Side-chain recognition between a minibinder and a Paenibacillus DUF4375 protein

The target is a DUF4375 domain-containing protein from Paenibacillus, possibly a single domain of it: MLITWHHHDSALLDLNDNQLVQACFQPLIEAFKELRVANGDEAAFYEELTSGQQALFMFRVYFDHAIVSREELYWWSAYFYAQPRKWTALKQGIEYFDAKDTLRILTNIESLLTTKAYPRHLDSFTMTMKDLEQDSSLMTAFDDFYAEFQQSVASAIRHAAQHIRSNQNEFVQATSN

The starting design is a minibinder of 70 residues: SAFKSLAEYKKAYSLNKGEYLIHARPYGLDGADEDDTMIIFNAFYLWYTGRMSNEEFRDFMKDKAEELSQ

This is the structural model for those sequences.
């Protein structure tokens, strides 16, 4: 199923990378919010997206939180990591867009969380952003991760936009009339 | 305040509870009592609807978490 906004080809030529990514993402997040209000099946929603839309959805739902601060990068990474299918889908989405620097950062975060034996299910998940204040080695690691993450964002958005432009049929639907 | 009445609050909370709880969990605020939940949800909703900046929301949530941890 393709959840999209309608356009003609000239509209895509007028959008910069950020605008294009946002235009393709907005219908997905709107549909997802409507699904949540209806108490719908989130996994089923995700499975019905195209491969490109799955990648875009995971990329944006993670990035929009993780970019806010070092603490948000920590907490949202741990939260996704506690949901193995969601963490895997995130890495697959980053890889789909060929965002190599971002994938490396996520892999390094994964290695740290694995070494520290972080939860792999929500039932035992008790992490908060205050964890960084209570563990200096964790704080130091996420200082470095966050600096790298901030530096990787522009490249990740550029790669996503390039992929959308090359594979428009996975993201947008032309008006049928 | 984001809401003109208790009824308006209850409707918004019912529609947005899931998203609210996800954003309260990072601060340890997802288990707050009913009175505190109303206050915290008000800040979440102002932020969620674009009436509060990311920095303002983060500062409010951190301050509230510190307040309730005592």
């Amino acid at each position: 199923m393709l959840i999209t906004w309608h356009h003609h080809d000239s509209a895509l030529l007028d959008l910069n990378d950020n605008q294009l990514v946002q235009a393709c993402f907005q219908p997905l997040i709107e549909a997802f919010k409507e699904l949540r209000v209806a108490n719908g099946d989130e996994a089923a929603f995700y499975e019905e997206l195209t491969s490109g839309q799955q990648a875009l959805f995971m990329f944006r739902v993670y990035f929009d939180h993780a970019i806010v601060s070092r603490e948000e990068l920590y907490w949202w990474s741990a939260y996704f990591y506690a949901q193995p299918r969601k963490w895997t889908a995130l890495k697959q989405g980053i890889e789909y867009f060929d965002a190599k620097d971002t994938l490396r950062i996520l892999t390094n975060i994964e290695s740290l969380l694995t070494t520290k034996a972080y939860p792999r299910h929500l039932d035992s998940f008790t992490m908060t952003m205050k964890d960084l204040e209570q563990d200096s080695s964790l704080m130091t690691a996420f200082d470095d991760f966050y600096a790298e993450f901030q530096q990787s964002v522009a490249s990740a958005i550029r790669h996503a936009a390039q992929h959308i432009r090359s594979n428009q049929n996975e993201f947008v639907q032309a008006t049928s009339n | 305040s984001a809401f003109k009445s208790l009824a308006e609050y209850k409707k918004a909370y019912s529609l947005n509870k899931g998203e609210y709880l996800i954003h309260a969990r990072p601060y340890g605020l997802d288990g707050a009592d009913e009175d505190d939940t109303m206050i915290i949800f008000n800040a979440f909703y102002l932020w969620y609807t674009g009436r509060m900046s990311n920095e303002e929301f983060r500062d409010f949530m951190k301050d509230k978490a510190e307040e309730l941890s005592q």

The site combines an aromatic group of target residues (W75, W76 and Y79) with a helical stretch bearing K33, R36 and V37, another bearing D64, H65 and V68, and a loop that includes L122, F125, T126 and M129. The binder meets it mainly through its first helix, with further contacts from the second and third. All structures and effects described here are computed predictions, and none has been measured. Each step is compared with the parent sequence, the best design up to that point.

Once L to E at position 15 is made, the binder is predicted to grip the target about as tightly as the parent sequence does. Leucine in the first helix rests against target V37, and glutamate does the same. The contact seems not to require a fully hydrophobic side chain, and L15 stays.

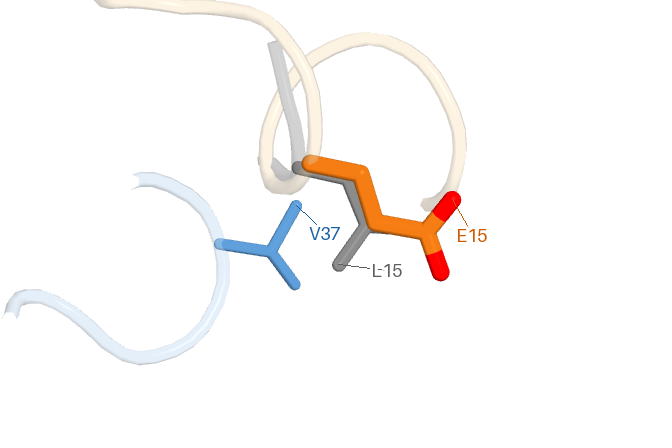
L to E at position 15 beside target V37, with the old side chain gray, the new one orange and the target's residues blue. Dashes in these pictures mark polar contacts in a single prediction; the text counts only contacts that most of the models share.

With K to E at position 11, the modelled interaction is essentially unaltered. Neither residue makes steady contact with the target, which probably explains why reversing the charge matters so little. K11 is retained.

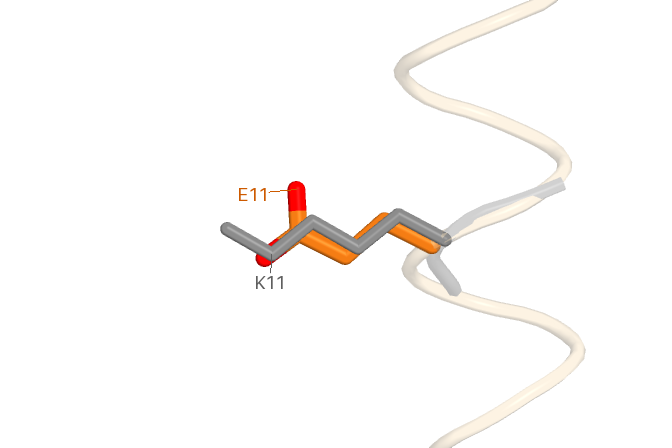
K to E at position 11, with no target residue near enough to draw.

For R to L at position 58, predicted binding deteriorates sharply. The arginine, in the third helix, hydrogen-bonds to the backbone of target V68. Leucine is shorter and has no side-chain donor, and the variant cannot be placed reliably on the target. Arginine's reach or its polar tip may be needed here, and it remains.

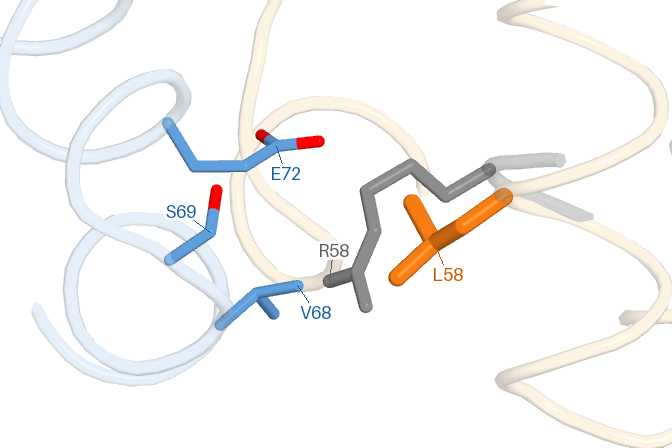
R to L at position 58, overlaid on the parent's pose near target V68, S69 and E72.

Together, H to Y at position 23 and Y to V at position 27 signal a large loss of predicted affinity. In the parent, H23 lies against target H65 and W76, and Y27 against target M129. One substitution enlarges a ring and the other removes one, so crowding and lost packing are both plausible. The variant has no dependable binding geometry to distinguish them, and neither substitution is kept.

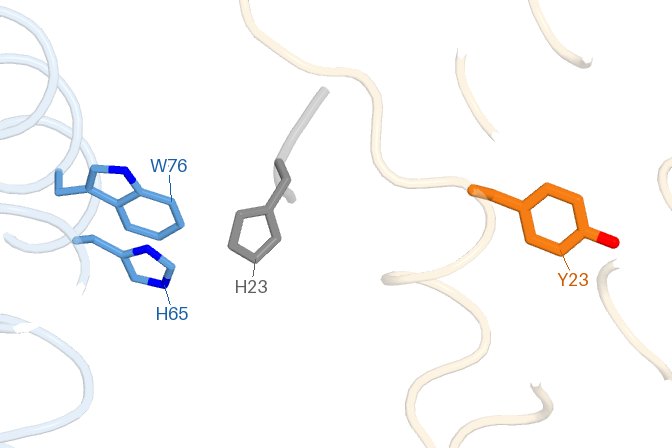
H to Y at position 23, overlaid on the parent's pose near target H65 and W76.

After I to L at position 22, the binder is expected to hold the target more tightly. Isoleucine packs against target W76, while leucine reaches both W76 and Y79. Branching farther from the backbone may let the same hydrophobic volume fit these rings better, and leucine is also the better helix former. This variant becomes the parent sequence.

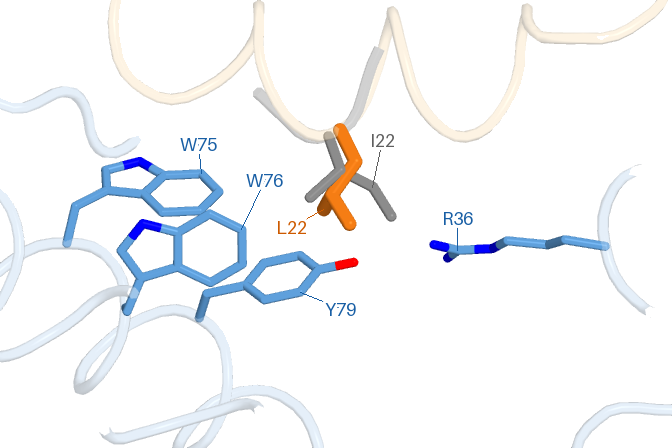
I to L at position 22 among target R36, W75, W76 and Y79.

When R to V at position 25 and Y to W at position 48 are introduced, the computed interaction weakens greatly. Binder R25 lies against target W75, and Y48, in the second helix, against target K33. Both contacts pair a long cationic side chain with an aromatic ring, often a favorable match. Valine lacks the length and charge, and tryptophan adds bulk. No convincing complex emerges, the two effects cannot be separated, and the pair is dropped.

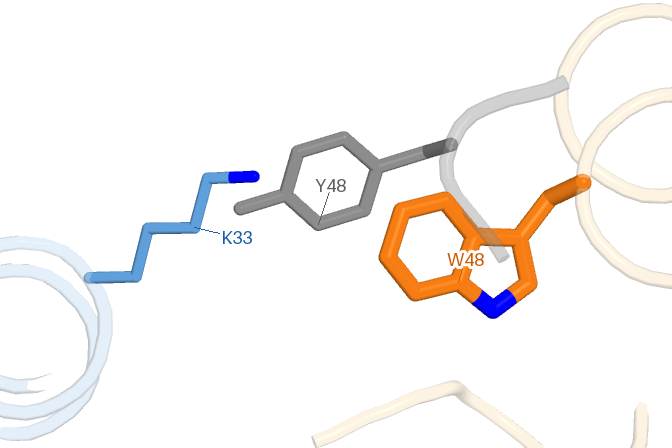
Y to W at position 48, overlaid on the parent's pose near target K33.

With R to P at position 25 and R to M at position 58, predicted binding is far poorer. In this parent the arginines rest against target W75 and V68 respectively, and without them the binder's placement becomes uncertain. Proline can disrupt a helix, and methionine keeps much of arginine's length but none of its charge. Either could be responsible, and both arginines stay.

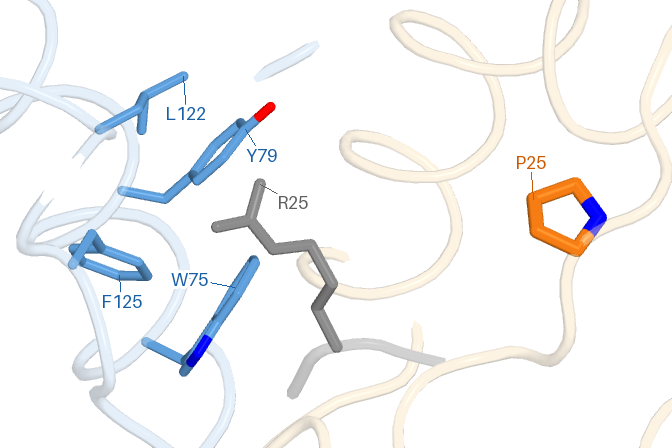
R to P at position 25, overlaid on the parent's pose near target W75, Y79, L122 and F125.

E to W at position 19 registers as roughly neutral for predicted affinity. Glutamate packs against target R36 and forms a salt bridge with it. Tryptophan gives up the charge pair but lies against both R36 and target F32, so added packing may offset the loss. The parent keeps E19.

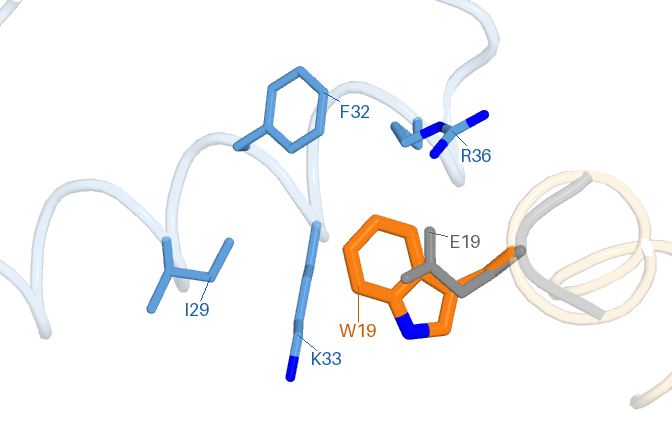
E to W at position 19 near target I29, F32, K33 and R36.

Once L to F at position 22 and R to Y at position 25 are made, the modelled grip is much looser. L22 had fitted against target W76 and Y79, and R25 against W75, whereas the variant finds no well-defined position. An aromatic patch evidently need not welcome more rings, although the loss cannot be assigned to either one. Both are discarded.

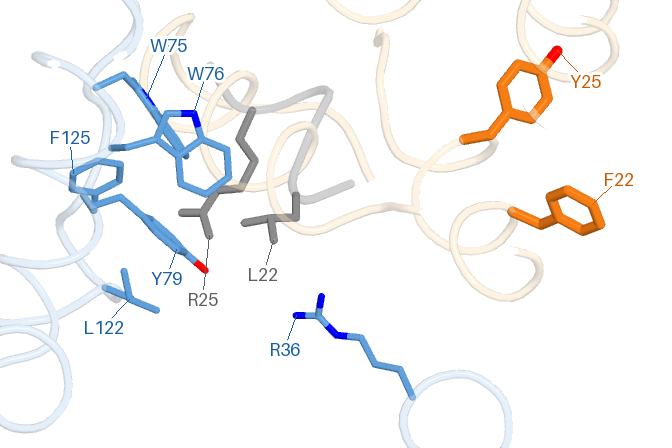
L to F at position 22 and R to Y at position 25, overlaid on the parent's pose near target W75, W76, Y79, L122 and F125.

On introducing R to E at position 25, the predicted interaction weakens severely. Arginine's contact with target W75 gives way to a complex that cannot be modelled with confidence. Glutamate is shorter and negative, a poor partner for the electron-rich face of tryptophan. This substitution stands alone, and it suggests that losing arginine could also account for the earlier results with valine, proline and tyrosine here. R25 is kept.

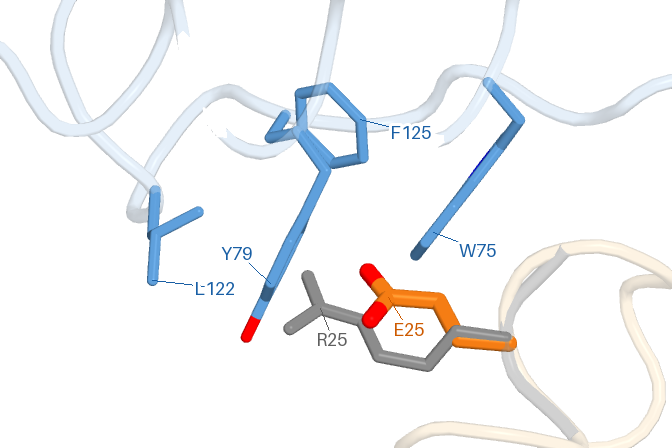
R to E at position 25, overlaid on the parent's pose near target W75, Y79, L122 and F125.

For H to M at position 23 combined with N to D at position 54, predicted binding improves greatly. Histidine only grazes target H65 and W76 in this parent, while methionine packs against W75, W76 and Y79, as a flexible nonpolar chain can among rings. Asparagine had no steady contact, and aspartate now touches target H65, although it also approaches the like charge of target D64.

The binder also shifts on the target. Its L22 moves from W76 to L122, its R25 moves from W75 to T126, and its W47 gains a backbone hydrogen bond to K33, while the salt bridge from E19 to target R36 is lost. Methionine's packing is an attractive explanation, but neither substitution is tested alone. Both enter the parent sequence.

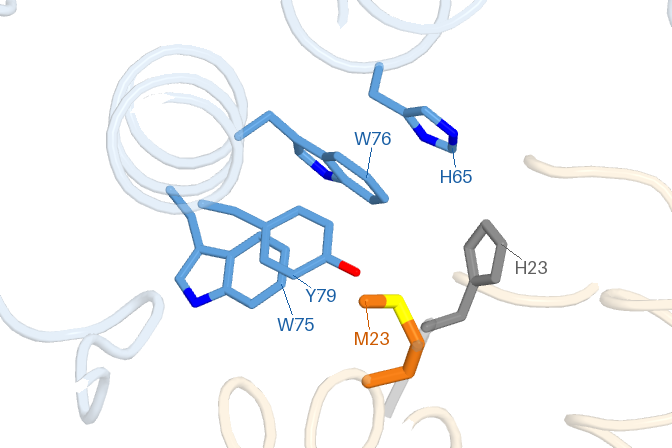
H to M at position 23 among target H65, W75, W76 and Y79.

P to A at position 26 points to a gain in predicted affinity. Both residues pack against target W75 and M129 and form a backbone-to-backbone hydrogen bond with M129, so the local contacts do not explain it. Removing proline's constraint may let the helix settle differently: binder L22 now reaches target F125 and binder W47 reaches target W76, though M23 leaves target Y79. Alanine is carried forward.

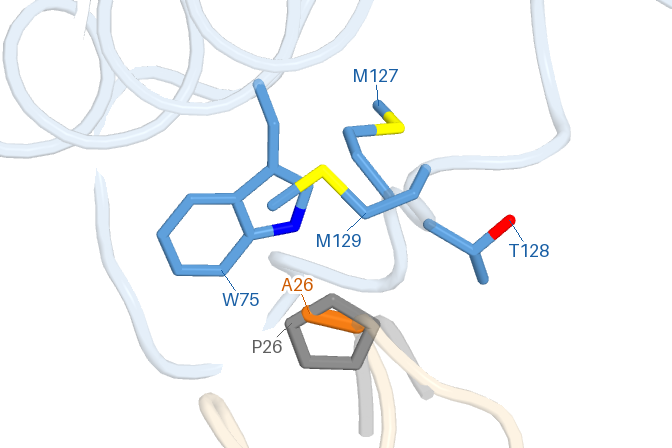
P to A at position 26 beside target W75, M127, T128 and M129.

After L to K at position 15, the expected grip is about the same as the parent's. In the shifted arrangement, leucine and lysine each merely brush target N39. As with glutamate earlier, a charge is tolerated at this apparently peripheral position, and L15 remains.

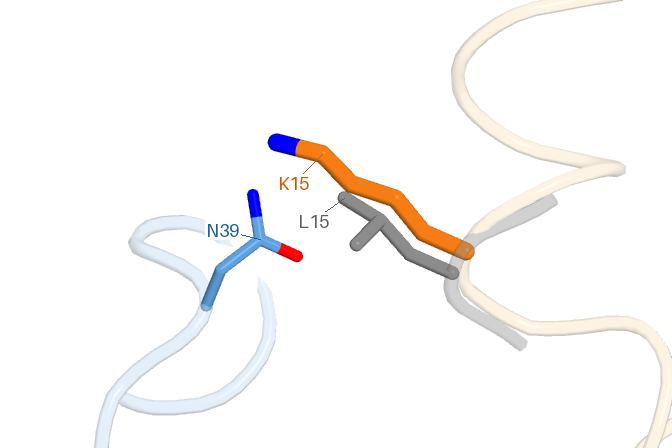
L to K at position 15 near target N39.

When Y to K at position 48 is introduced, the computed interaction persists with little change. Tyrosine packs against target R36, makes a backbone hydrogen bond with it, and hydrogen-bonds to target E42. Lysine keeps the packing and forms a salt bridge with E42, but brings positive charge near R36. Binder E19 also regains its salt bridge with R36. The gains and costs may cancel, and Y48 stays.

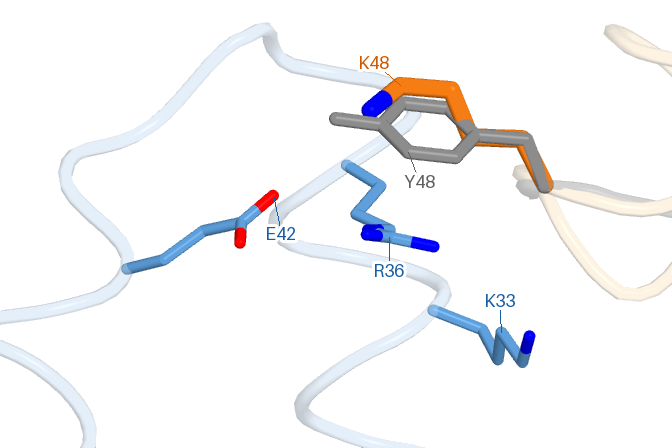
Y to K at position 48 among target K33, R36 and E42.

For L to I at position 22, predicted binding is effectively unchanged. Leucine contacts target L122 and F125, and isoleucine adds W75 and Y79, while the hydrogen bond from binder Y48 to target E42 disappears. Leucine's earlier advantage thus seems to depend on its surroundings, which have since changed. L22 is retained.

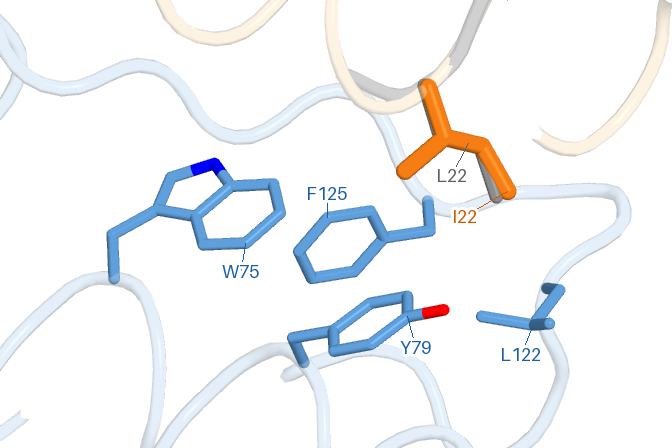
L to I at position 22 among target W75, Y79, L122 and F125.

K to E at position 10 shows no appreciable effect on predicted affinity. Neither residue steadily touches the target. The bond between binder Y48 and target E42 again vanishes without evident cost, suggesting that it contributes little. K10 stays.

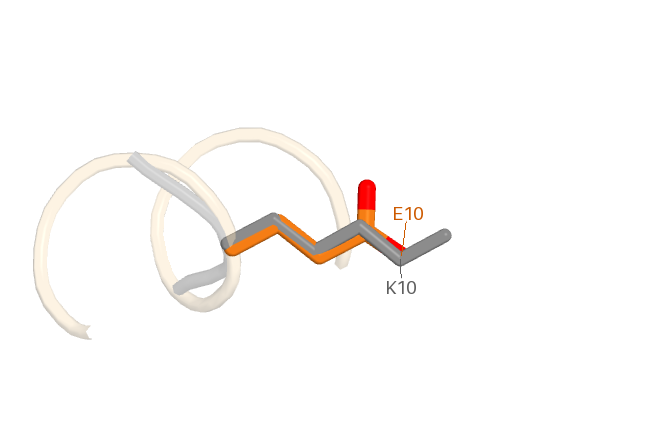
K to E at position 10, with no target residue close enough to show.

Once Y to Q at position 48 and R to P at position 58 are made, the binder is predicted to hold the target far more loosely. Tyrosine had engaged target R36 and E42, and arginine target V68, but neither replacement keeps a steady contact. The binder shifts, gaining a hydrogen bond from its Y27 to target E72 while losing L22's packing on target F125 and W47's bond to target K33. Proline may distort the third helix, but glutamine's share is unknown. Neither is adopted.

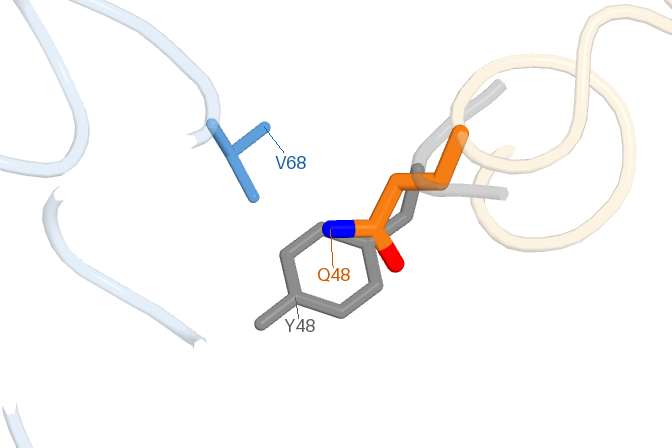
Y to Q at position 48, with the parent overlaid on the variant's pose and target V68 drawn.

The best design carries I to L at position 22, H to M at position 23, P to A at position 26 and N to D at position 54. It is predicted to bind far better than the starting design, with a confidently modelled interface. Its sequence is: SAFKSLAEYKKAYSLNKGEYLLMARAYGLDGADEDDTMIIFNAFYLWYTGRMSDEEFRDFMKDKAEELSQ

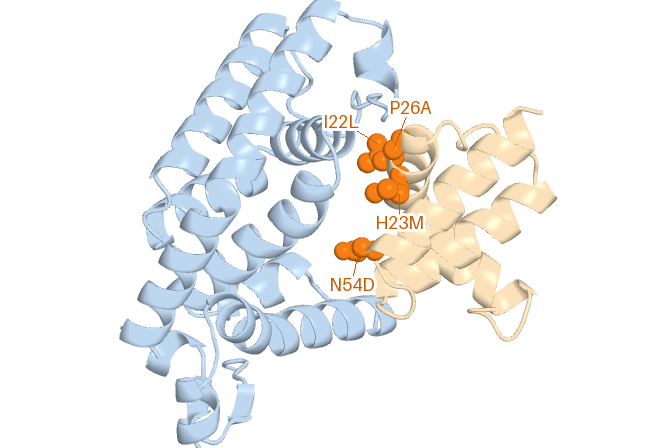
The whole final complex, with the target pale blue, the binder pale orange and the side chains that differ from the start as orange spheres.

The predictions favor a first helix that presents aliphatic side chains to the target's aromatic group and neighboring loop. That means leucine or, in the final arrangement, isoleucine at position 22 against target L122 and F125, methionine at 23 against W75 and W76, and alanine at 26 against W75 and M129. Binder Y27 also covers M129, and W47 adds packing on W76. Position 48 accepts tyrosine or lysine between target R36 and E42. Aspartate at 54 lies against target H65, though its benefit is known only in company with M23.

The predictions also favor keeping arginine at binder positions 25 and 58, which finally lie against target T126 and V68. Every variant lacking either fares much worse, although position 25 is varied only before the binder shifts. New aromatic rings at 22, 23 or 25 and prolines at 25 or 58 are best avoided, with the caution that each is tried only alongside another substitution. Positions 10, 11, 15 and 19 tolerate the substitutions tried but gain nothing from them.